# Nanobody variants against a ketosteroid isomerase-like protein

The target is a ketosteroid isomerase-like protein from Actinomycetes. Its site spans helices, strands and loops, mixing aromatic and aliphatic side chains with polar and charged ones.

Target sequence: MSAEVLDLVTRWAAAEQANDAQALDALLADGFVGVGPLGFVLTREQWLVRFDNGLVNNAFVVEEPQVHEHGAAAVVVGVDAQQTTFGGRDNSGRFRLTLSAVRQETAWKIASIHLGPLQQLAG

Starting binder, a 116-residue nanobody: QLQLVESGGGLVQAGGSMRLSCAASGTISGYFIGWHRQAPGKQRELVAKIFGGSTDYDDSVKGRFTISRDNTKNTVYLQMNSLKVEDTAVYYCAAYGQTSPTPGYWGQGTQVTVSS

Structure prediction before any mutation:
Amino acid sequence: MSAEVLDLVTRWAAAEQANDAQALDALLADGFVGVGPLGFVLTREQWLVRFDNGLVNNAFVVEEPQVHEHGAAAVVVGVDAQQTTFGGRDNSGRFRLTLSAVRQETAWKIASIHLGPLQQLAG
Amino acid sequence: QLQLVESGGGLVQAGGSMRLSCAASGTISGYFIGWHRQAPGKQRELVAKIFGGSTDYDDSVKGRFTISRDNTKNTVYLQMNSLKVEDTAVYYCAAYGQTSPTPGYWGQGTQVTVSS
Repeated sequence: MSAEVLDLVTRWAAAEQANDAQALDALLADGFVGVGPLGFVLTREQWLVRFDNGLVNNAFVVEEPQVHEHGAAAVVVGVDAQQTTFGGRDNSGRFRLTLSAVRQETAWKIASIHLGPLQQLAG
Repeated sequence: QLQLVESGGGLVQAGGSMRLSCAASGTISGYFIGWHRQAPGKQRELVAKIFGGSTDYDDSVKGRFTISRDNTKNTVYLQMNSLKVEDTAVYYCAAYGQTSPTPGYWGQGTQVTVSS
């Protein structure tokens, strides 16, 4: 159960790093909702067209993923560490990742992604 | 490569109104658009942003400025009412990617000068 969800997260990170909208399309549930680092809410299609609009991932890693399973649903909390450019300008960052997944028939799909500010520990 | 061109700036008396335009070289429906300003000696600051039907404003301009977009003309507008001397700045149009924390495309800027 947790291994399948971690595999989904690994495949998501690989698709993002490859800038591969078709691979992403296979991972996202219908009705997917995304929230970017500035708090903008995106539809499934808006998430998928990001690379056509000038987003380039050079590195994309999920660090410290922790899976919280609730039957046919799971929440993954971790760190999204990315080296990216947008319009040729540096857009790299580290963000708090919350990813929701649902099991549909025989496969887990991503229902939502939220990227937020990452709070650092003092010292 | 998206190109943004601002227009509509100039000199206006305090209390007056002005409308800025940001014309894009291509389709803007896939971008978040923001108006930034930079007053002399100050850092550039975001004053208004729009994505789809959602808008947001800096507290210093709420109730006075309105951002809007016309997707058929690939243009974003900033309507500025009740202008104050402290609104004097170079105003820039900027485009953000959907998951990008900073703008990737900038216009050249248009000067707004509010005189007493």

All structures and binding effects described here are computed, not measured. Numbering is sequential along each chain and follows no antibody scheme. Every mutation is made in the binder, on the best design so far, called the incumbent.

## p.Gly97Met

Gly97, in the binder's CDR3 loop, only grazes target Phe86. With methionine in place, the target is predicted to be engaged far worse than by the incumbent. No reliable pose emerges, so contacts cannot explain the loss.

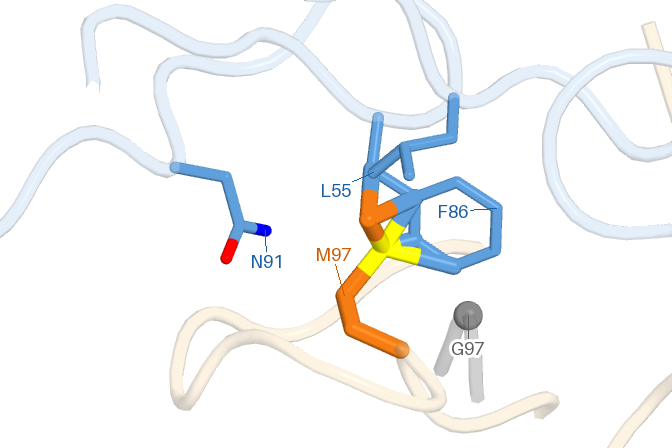
p.Gly97Met, with the old side chain gray, the new one orange, and target Leu55, Phe86 and Asn91 blue. Here and below, any dashes link polar atoms that lie close in one sampled model; a bond that most other predictions lack is treated as absent in the text.

## p.Ser100Gly/p.Tyr105Thr

Both CDR3 residues rest against target Phe86, and Tyr105 also meets target Gly87. Our model estimates that the pair greatly diminishes binding. The pose is uncertain, but smaller side chains may leave this target loop poorly covered.

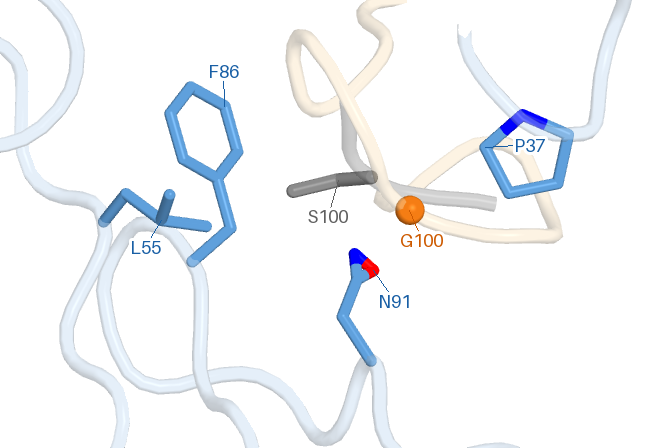
p.Ser100Gly with target Pro37, Leu55, Phe86 and Asn91.

## p.Gly97Ser/p.Gly104Glu

Gly97 brushes target Phe86, while the Gly104 backbone hydrogen-bonds to target Arg89. These mutations are expected to weaken the complex severely. No dependable geometry results; the loop may need glycine's flexibility at 104, although neither change is isolated.

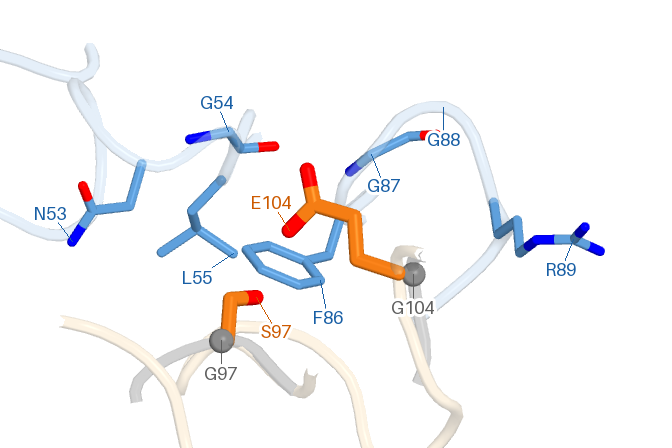
p.Gly97Ser/p.Gly104Glu laid onto the incumbent's pose, with target Phe86, Gly87 and Arg89.

## p.Gln98Asp/p.Thr102Arg

Gln98 lies against target Leu42 and Arg50, and Thr102 hydrogen-bonds to target Asn91 through backbone and side chain. From what the model says, the pair likely has little effect on binding, and it is not kept.

Asp98 retains only target Leu42. Arg102 keeps the backbone bond to target Asn91, forms a salt bridge with target Asp90, and bonds to the target backbone at Asp90 and Ser92. Binder Tyr96 also gains target Phe40. Gains and losses may cancel.

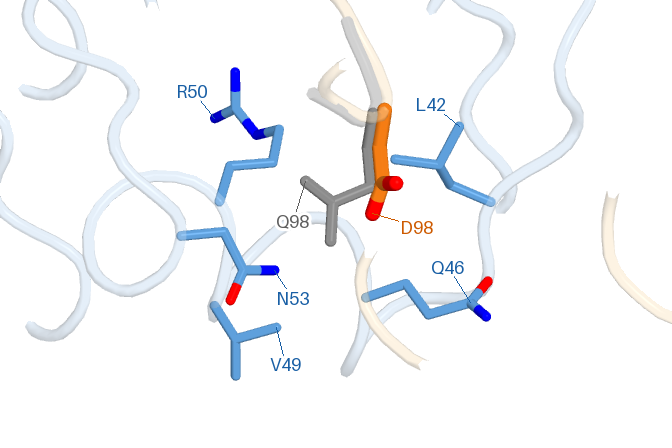
p.Gln98Asp with target Leu42, Gln46 and Arg50.

## p.Phe32Tyr/p.Thr99Trp

Phe32, in CDR1, contacts target Phe40. Thr99, in CDR3, sits against target Trp47 and Arg50 and hydrogen-bonds to the latter. After both mutations, the binder is predicted to hold the target far more loosely than the incumbent does. It cannot be placed confidently, and added bulk at either position could be responsible.

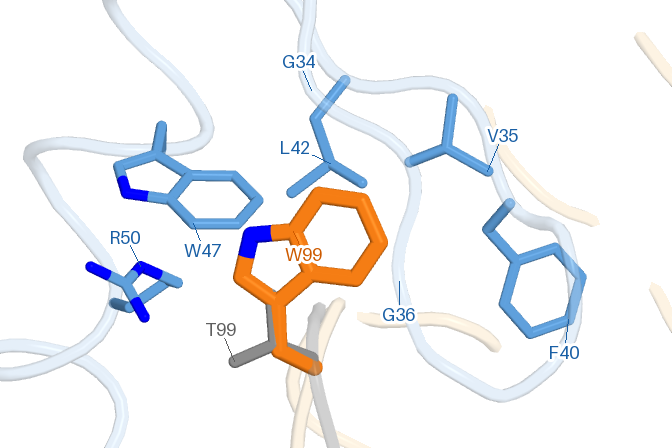
p.Thr99Trp laid onto the incumbent's pose, with target Phe40, Trp47 and Arg50.

## p.Phe32Tyr/p.Thr99Tyr

Tyrosine replaces both Phe32, beside target Phe40, and Thr99, beside target Trp47 and Arg50. With these in place, modelled engagement is far worse than the incumbent's. The binding mode is unresolved, though losing threonine's hydrogen bond plausibly contributes.

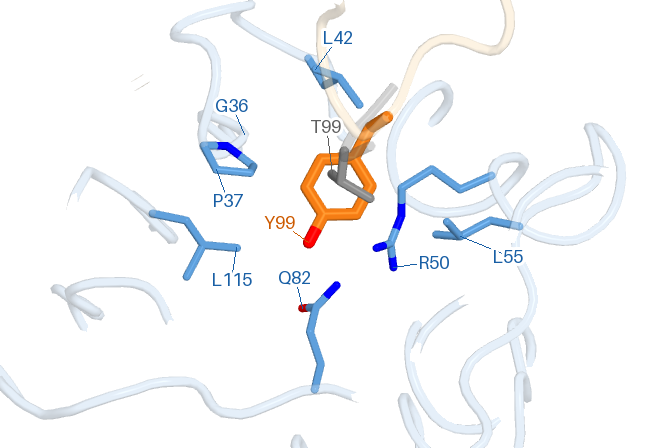
p.Thr99Tyr with target Pro37, Arg50 and Gln82.

## p.Gly104Tyr/p.Tyr105Met

Gly104 bonds through its backbone to target Arg89, and Tyr105 covers target Phe86 and Gly87. Our model estimates that these mutations sharply reduce binding. No trustworthy pose is available; crowding at 104 and loss of the ring at 105 are both possible causes.

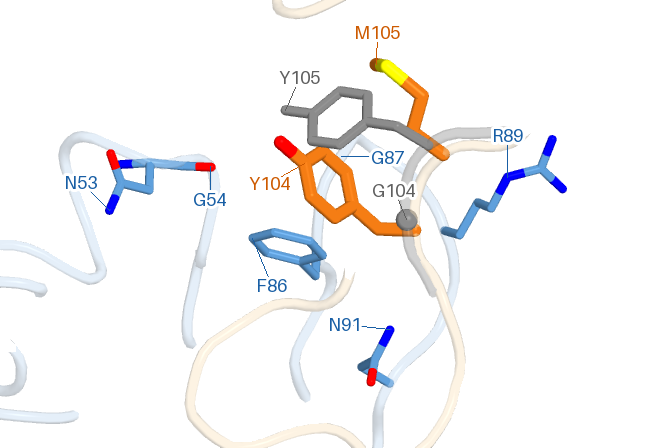
p.Gly104Tyr/p.Tyr105Met laid onto the incumbent's pose, with target Phe86, Gly87 and Arg89.

## p.Phe32Tyr/p.Gly104Ala

Phe32 touches target Phe40, and the Gly104 backbone bonds to target Arg89. The pair is expected to weaken the complex greatly, and its placement is uncertain. Only a hydroxyl and a methyl group are added, suggesting that at least one position has little room to spare.

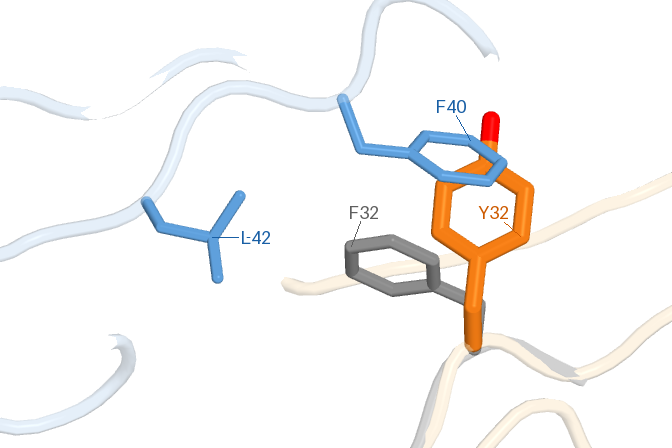
p.Phe32Tyr laid onto the incumbent's pose, with target Phe40 and Leu42.

## p.Tyr105Gln

Tyr105, which lies over target Phe86 and Gly87, changes alone. According to the model, glutamine likely diminishes binding by a wide margin. Its contacts cannot be assigned, but a flexible amide is probably a poor substitute for a flat ring against this surface.

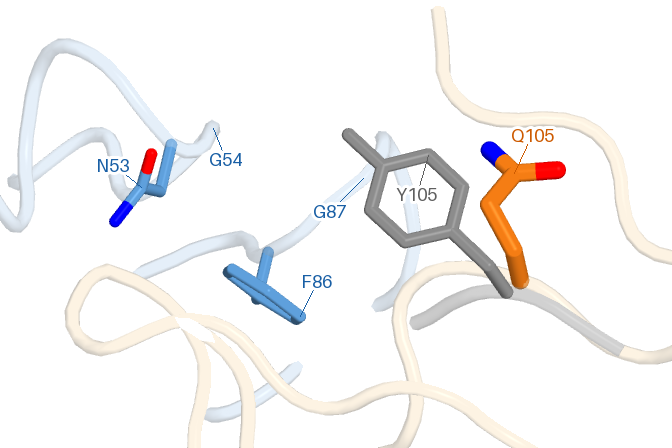
p.Tyr105Gln laid onto the incumbent's pose, with target Phe86 and Gly87.

## p.Thr99Ile

Thr99 contacts target Trp47 and hydrogen-bonds to target Arg50. After the mutation, the binder's predicted hold is far looser than the incumbent's, with no settled pose. Isoleucine keeps threonine's branching but is larger and lacks the hydroxyl, so small size, polarity or both appear to matter.

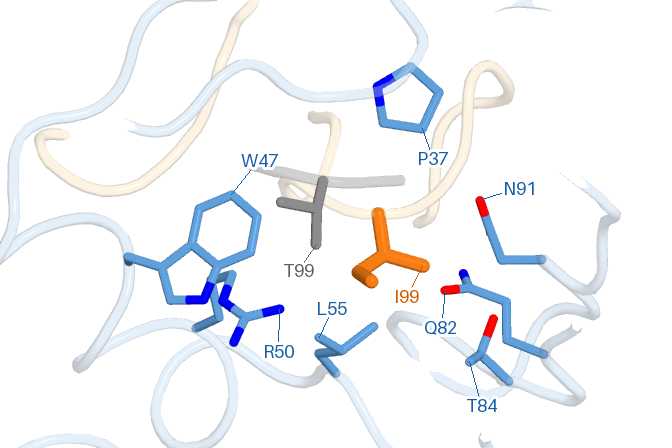
p.Thr99Ile laid onto the incumbent's pose, with target Trp47, Arg50 and Gln82.

## p.Gln98Asp/p.Thr99Phe

Both original residues touch target Arg50, with Gln98 also meeting target Leu42 and Thr99 target Trp47. With the pair in place, the target is predicted to be engaged worse than by the incumbent. The new contacts are unclear, though phenylalanine cannot supply threonine's hydroxyl. The starting design remains the incumbent.

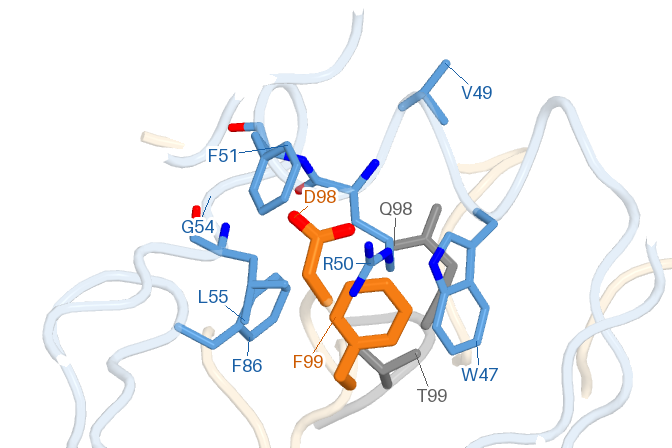
p.Gln98Asp/p.Thr99Phe laid onto the incumbent's pose, with target Trp47, Arg50 and Leu55.

## p.Gly30Asn/p.Lys49Arg

Gly30, in CDR1, makes a backbone hydrogen bond to target Asn53, and Lys49, in CDR2, leans on target Phe40. Our model estimates that the pair boosts binding, and this variant becomes the incumbent.

Asn30 keeps the bond and adds packing against target Asn53, whereas Arg49 merely skims target Leu38. The added packing may explain the gain, but neither mutation is tested alone.

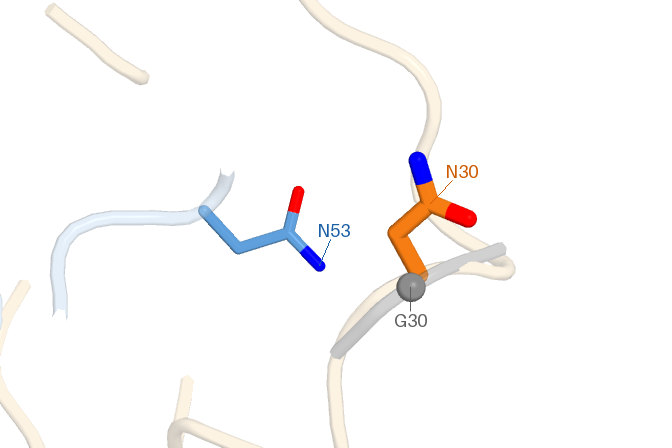
p.Gly30Asn with target Asn53.

## p.Pro101Leu

In the incumbent, Pro101 of CDR3 rests on target Asn91. Leucine is expected to strengthen the complex and is carried forward.

Leu101 reaches target Pro37, Leu38 and Phe95, and its backbone hydrogen-bonds to target Asn91. An aliphatic side chain probably suits this nonpolar cluster by shielding it from water.

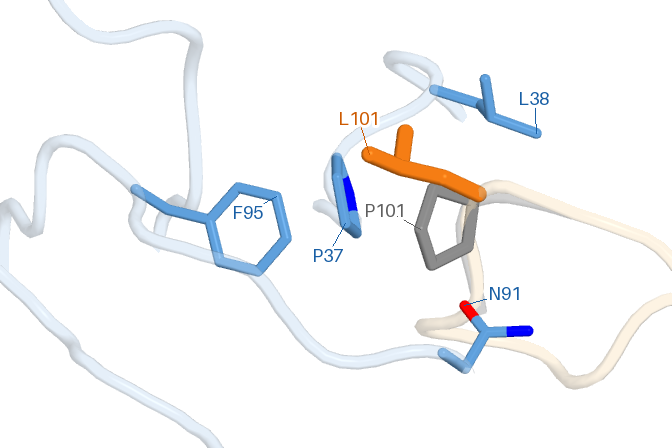
p.Pro101Leu with target Pro37, Leu38, Asn91 and Phe95.

## p.Phe32Ile

Phe32 now touches target Leu38 and Phe40. From what the model says, isoleucine likely enhances binding greatly, and it joins the incumbent.

Ile32 contacts only target Phe40. Binder Arg49 also settles against that ring, while binder framework residue Trp106 loses target Arg89. A smaller hydrophobic residue may let its neighbours fit better, although the contacts do not account for the size of the gain.

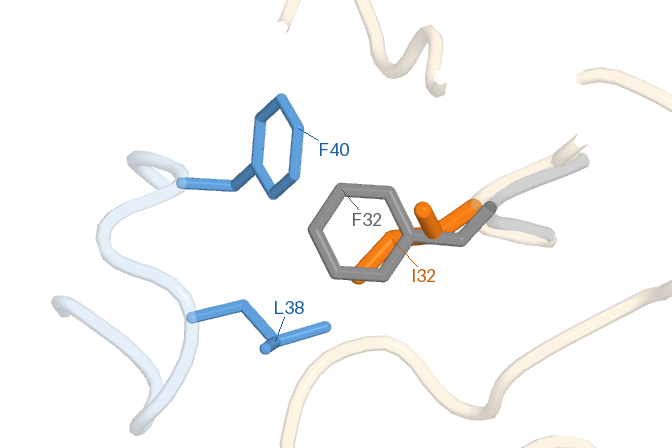
p.Phe32Ile with target Leu38 and Phe40.

## p.Phe51Val/p.Thr99Phe

Phe51, in CDR2, spans target Phe40, Leu42 and Gln46, and Thr99 still meets target Trp47 and Arg50. After these mutations, the binder is predicted to hold on far more loosely than the incumbent, which stays.

Val51 keeps only target Phe40. Phe99 extends its packing to target Leu55, Phe60, Gln82 and Leu115 but loses the hydrogen bond to target Arg50. Binder Ser100 gains a bond to target Asn91. The additions apparently fail to offset the losses at one or both positions.

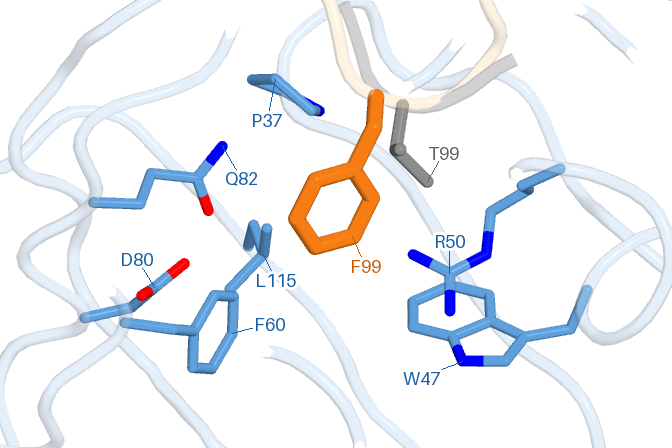
p.Thr99Phe with target Trp47, Arg50, Phe60, Gln82 and Leu115.

## p.Gly97Met/p.Leu101Val

Gly97 scarcely reaches target Phe86, while Leu101 covers target Pro37, Leu38 and Phe95. With both mutations in place, predicted engagement is better than the incumbent's, and both are kept.

Met97 lies against target Arg50, Asn53, Leu55 and Phe86, and Val101 retains the nonpolar cluster. Binder Ser100 gains a hydrogen bond to target Asn91 as positions 101 and 102 each lose one, and binder Phe51 leaves target Leu42. Methionine may fill space that glycine leaves empty. Because it is strongly disfavored alone in the starting design, its fit probably depends on Val101 or the other accumulated mutations.

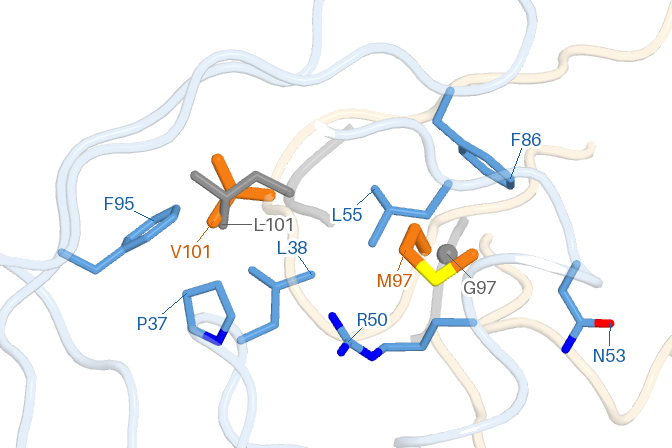
p.Gly97Met/p.Leu101Val with target Pro37, Leu38, Arg50, Leu55, Phe86 and Phe95.

## p.Phe51Val/p.Gln98Asp

Phe51 contacts target Phe40 and Gln46, and Gln98 contacts target Leu42. Our model estimates that the pair greatly diminishes binding, so the incumbent stands.

Val51 loses target Gln46. Asp98 bonds to the backbone of target Gly36 and sits against target Phe40 and Leu42, while binder Asn30 trades target Asn53 for target Val49. Removing the ring at 51, or placing a charge among nonpolar groups, could explain the decline.

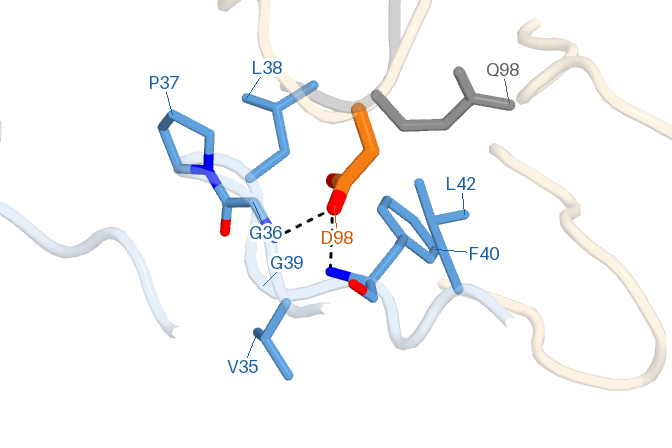
p.Gln98Asp with target Gly36, Phe40 and Leu42.

## The resulting design and what the target favors

The best design overall carries p.Gly30Asn/p.Phe32Ile/p.Lys49Arg/p.Gly97Met/p.Pro101Val. It is predicted to bind far better than the start, with a confidently modelled interface.

Final sequence: QLQLVESGGGLVQAGGSMRLSCAASGTISNYIIGWHRQAPGKQRELVARIFGGSTDYDDSVKGRFTISRDNTKNTVYLQMNSLKVEDTAVYYCAAYMQTSVTPGYWGQGTQVTVSS

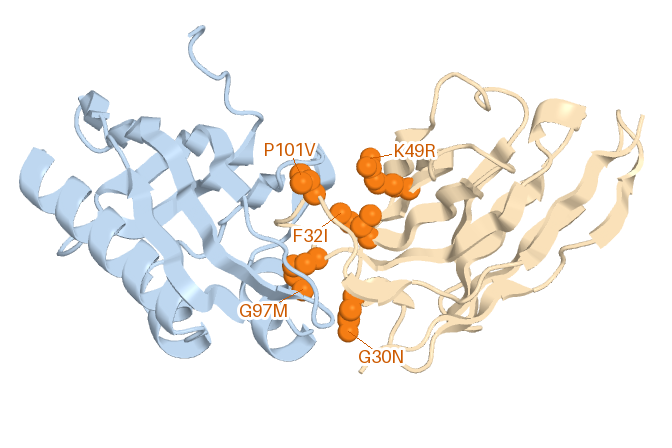
The final complex, with the target pale blue, the binder pale orange and side chains that differ from the start as orange spheres.

The predictions favor well-fitted nonpolar side chains. Isoleucine at binder position 32, against target Phe40, gives the clearest single gain, and binder Arg49 and Phe51 share that ring. Leucine or valine at 101 suits target Pro37, Leu38 and Phe95. Binder Tyr105 covers target Phe86, joined by Met97 in the final background.

The favored polar contacts run from binder Asn30 to target Asn53, from binder Thr99 to target Arg50, from binder Ser100 and Thr102 to target Asn91, and from the binder's Gly104 backbone to target Arg89.

The predictions argue against larger hydrophobic residues at binder position 99 and against losing the ring at 105. Tyrosine at 32, valine at 51 and replacements for Gly104 also look unfavorable, although each is seen only alongside other mutations.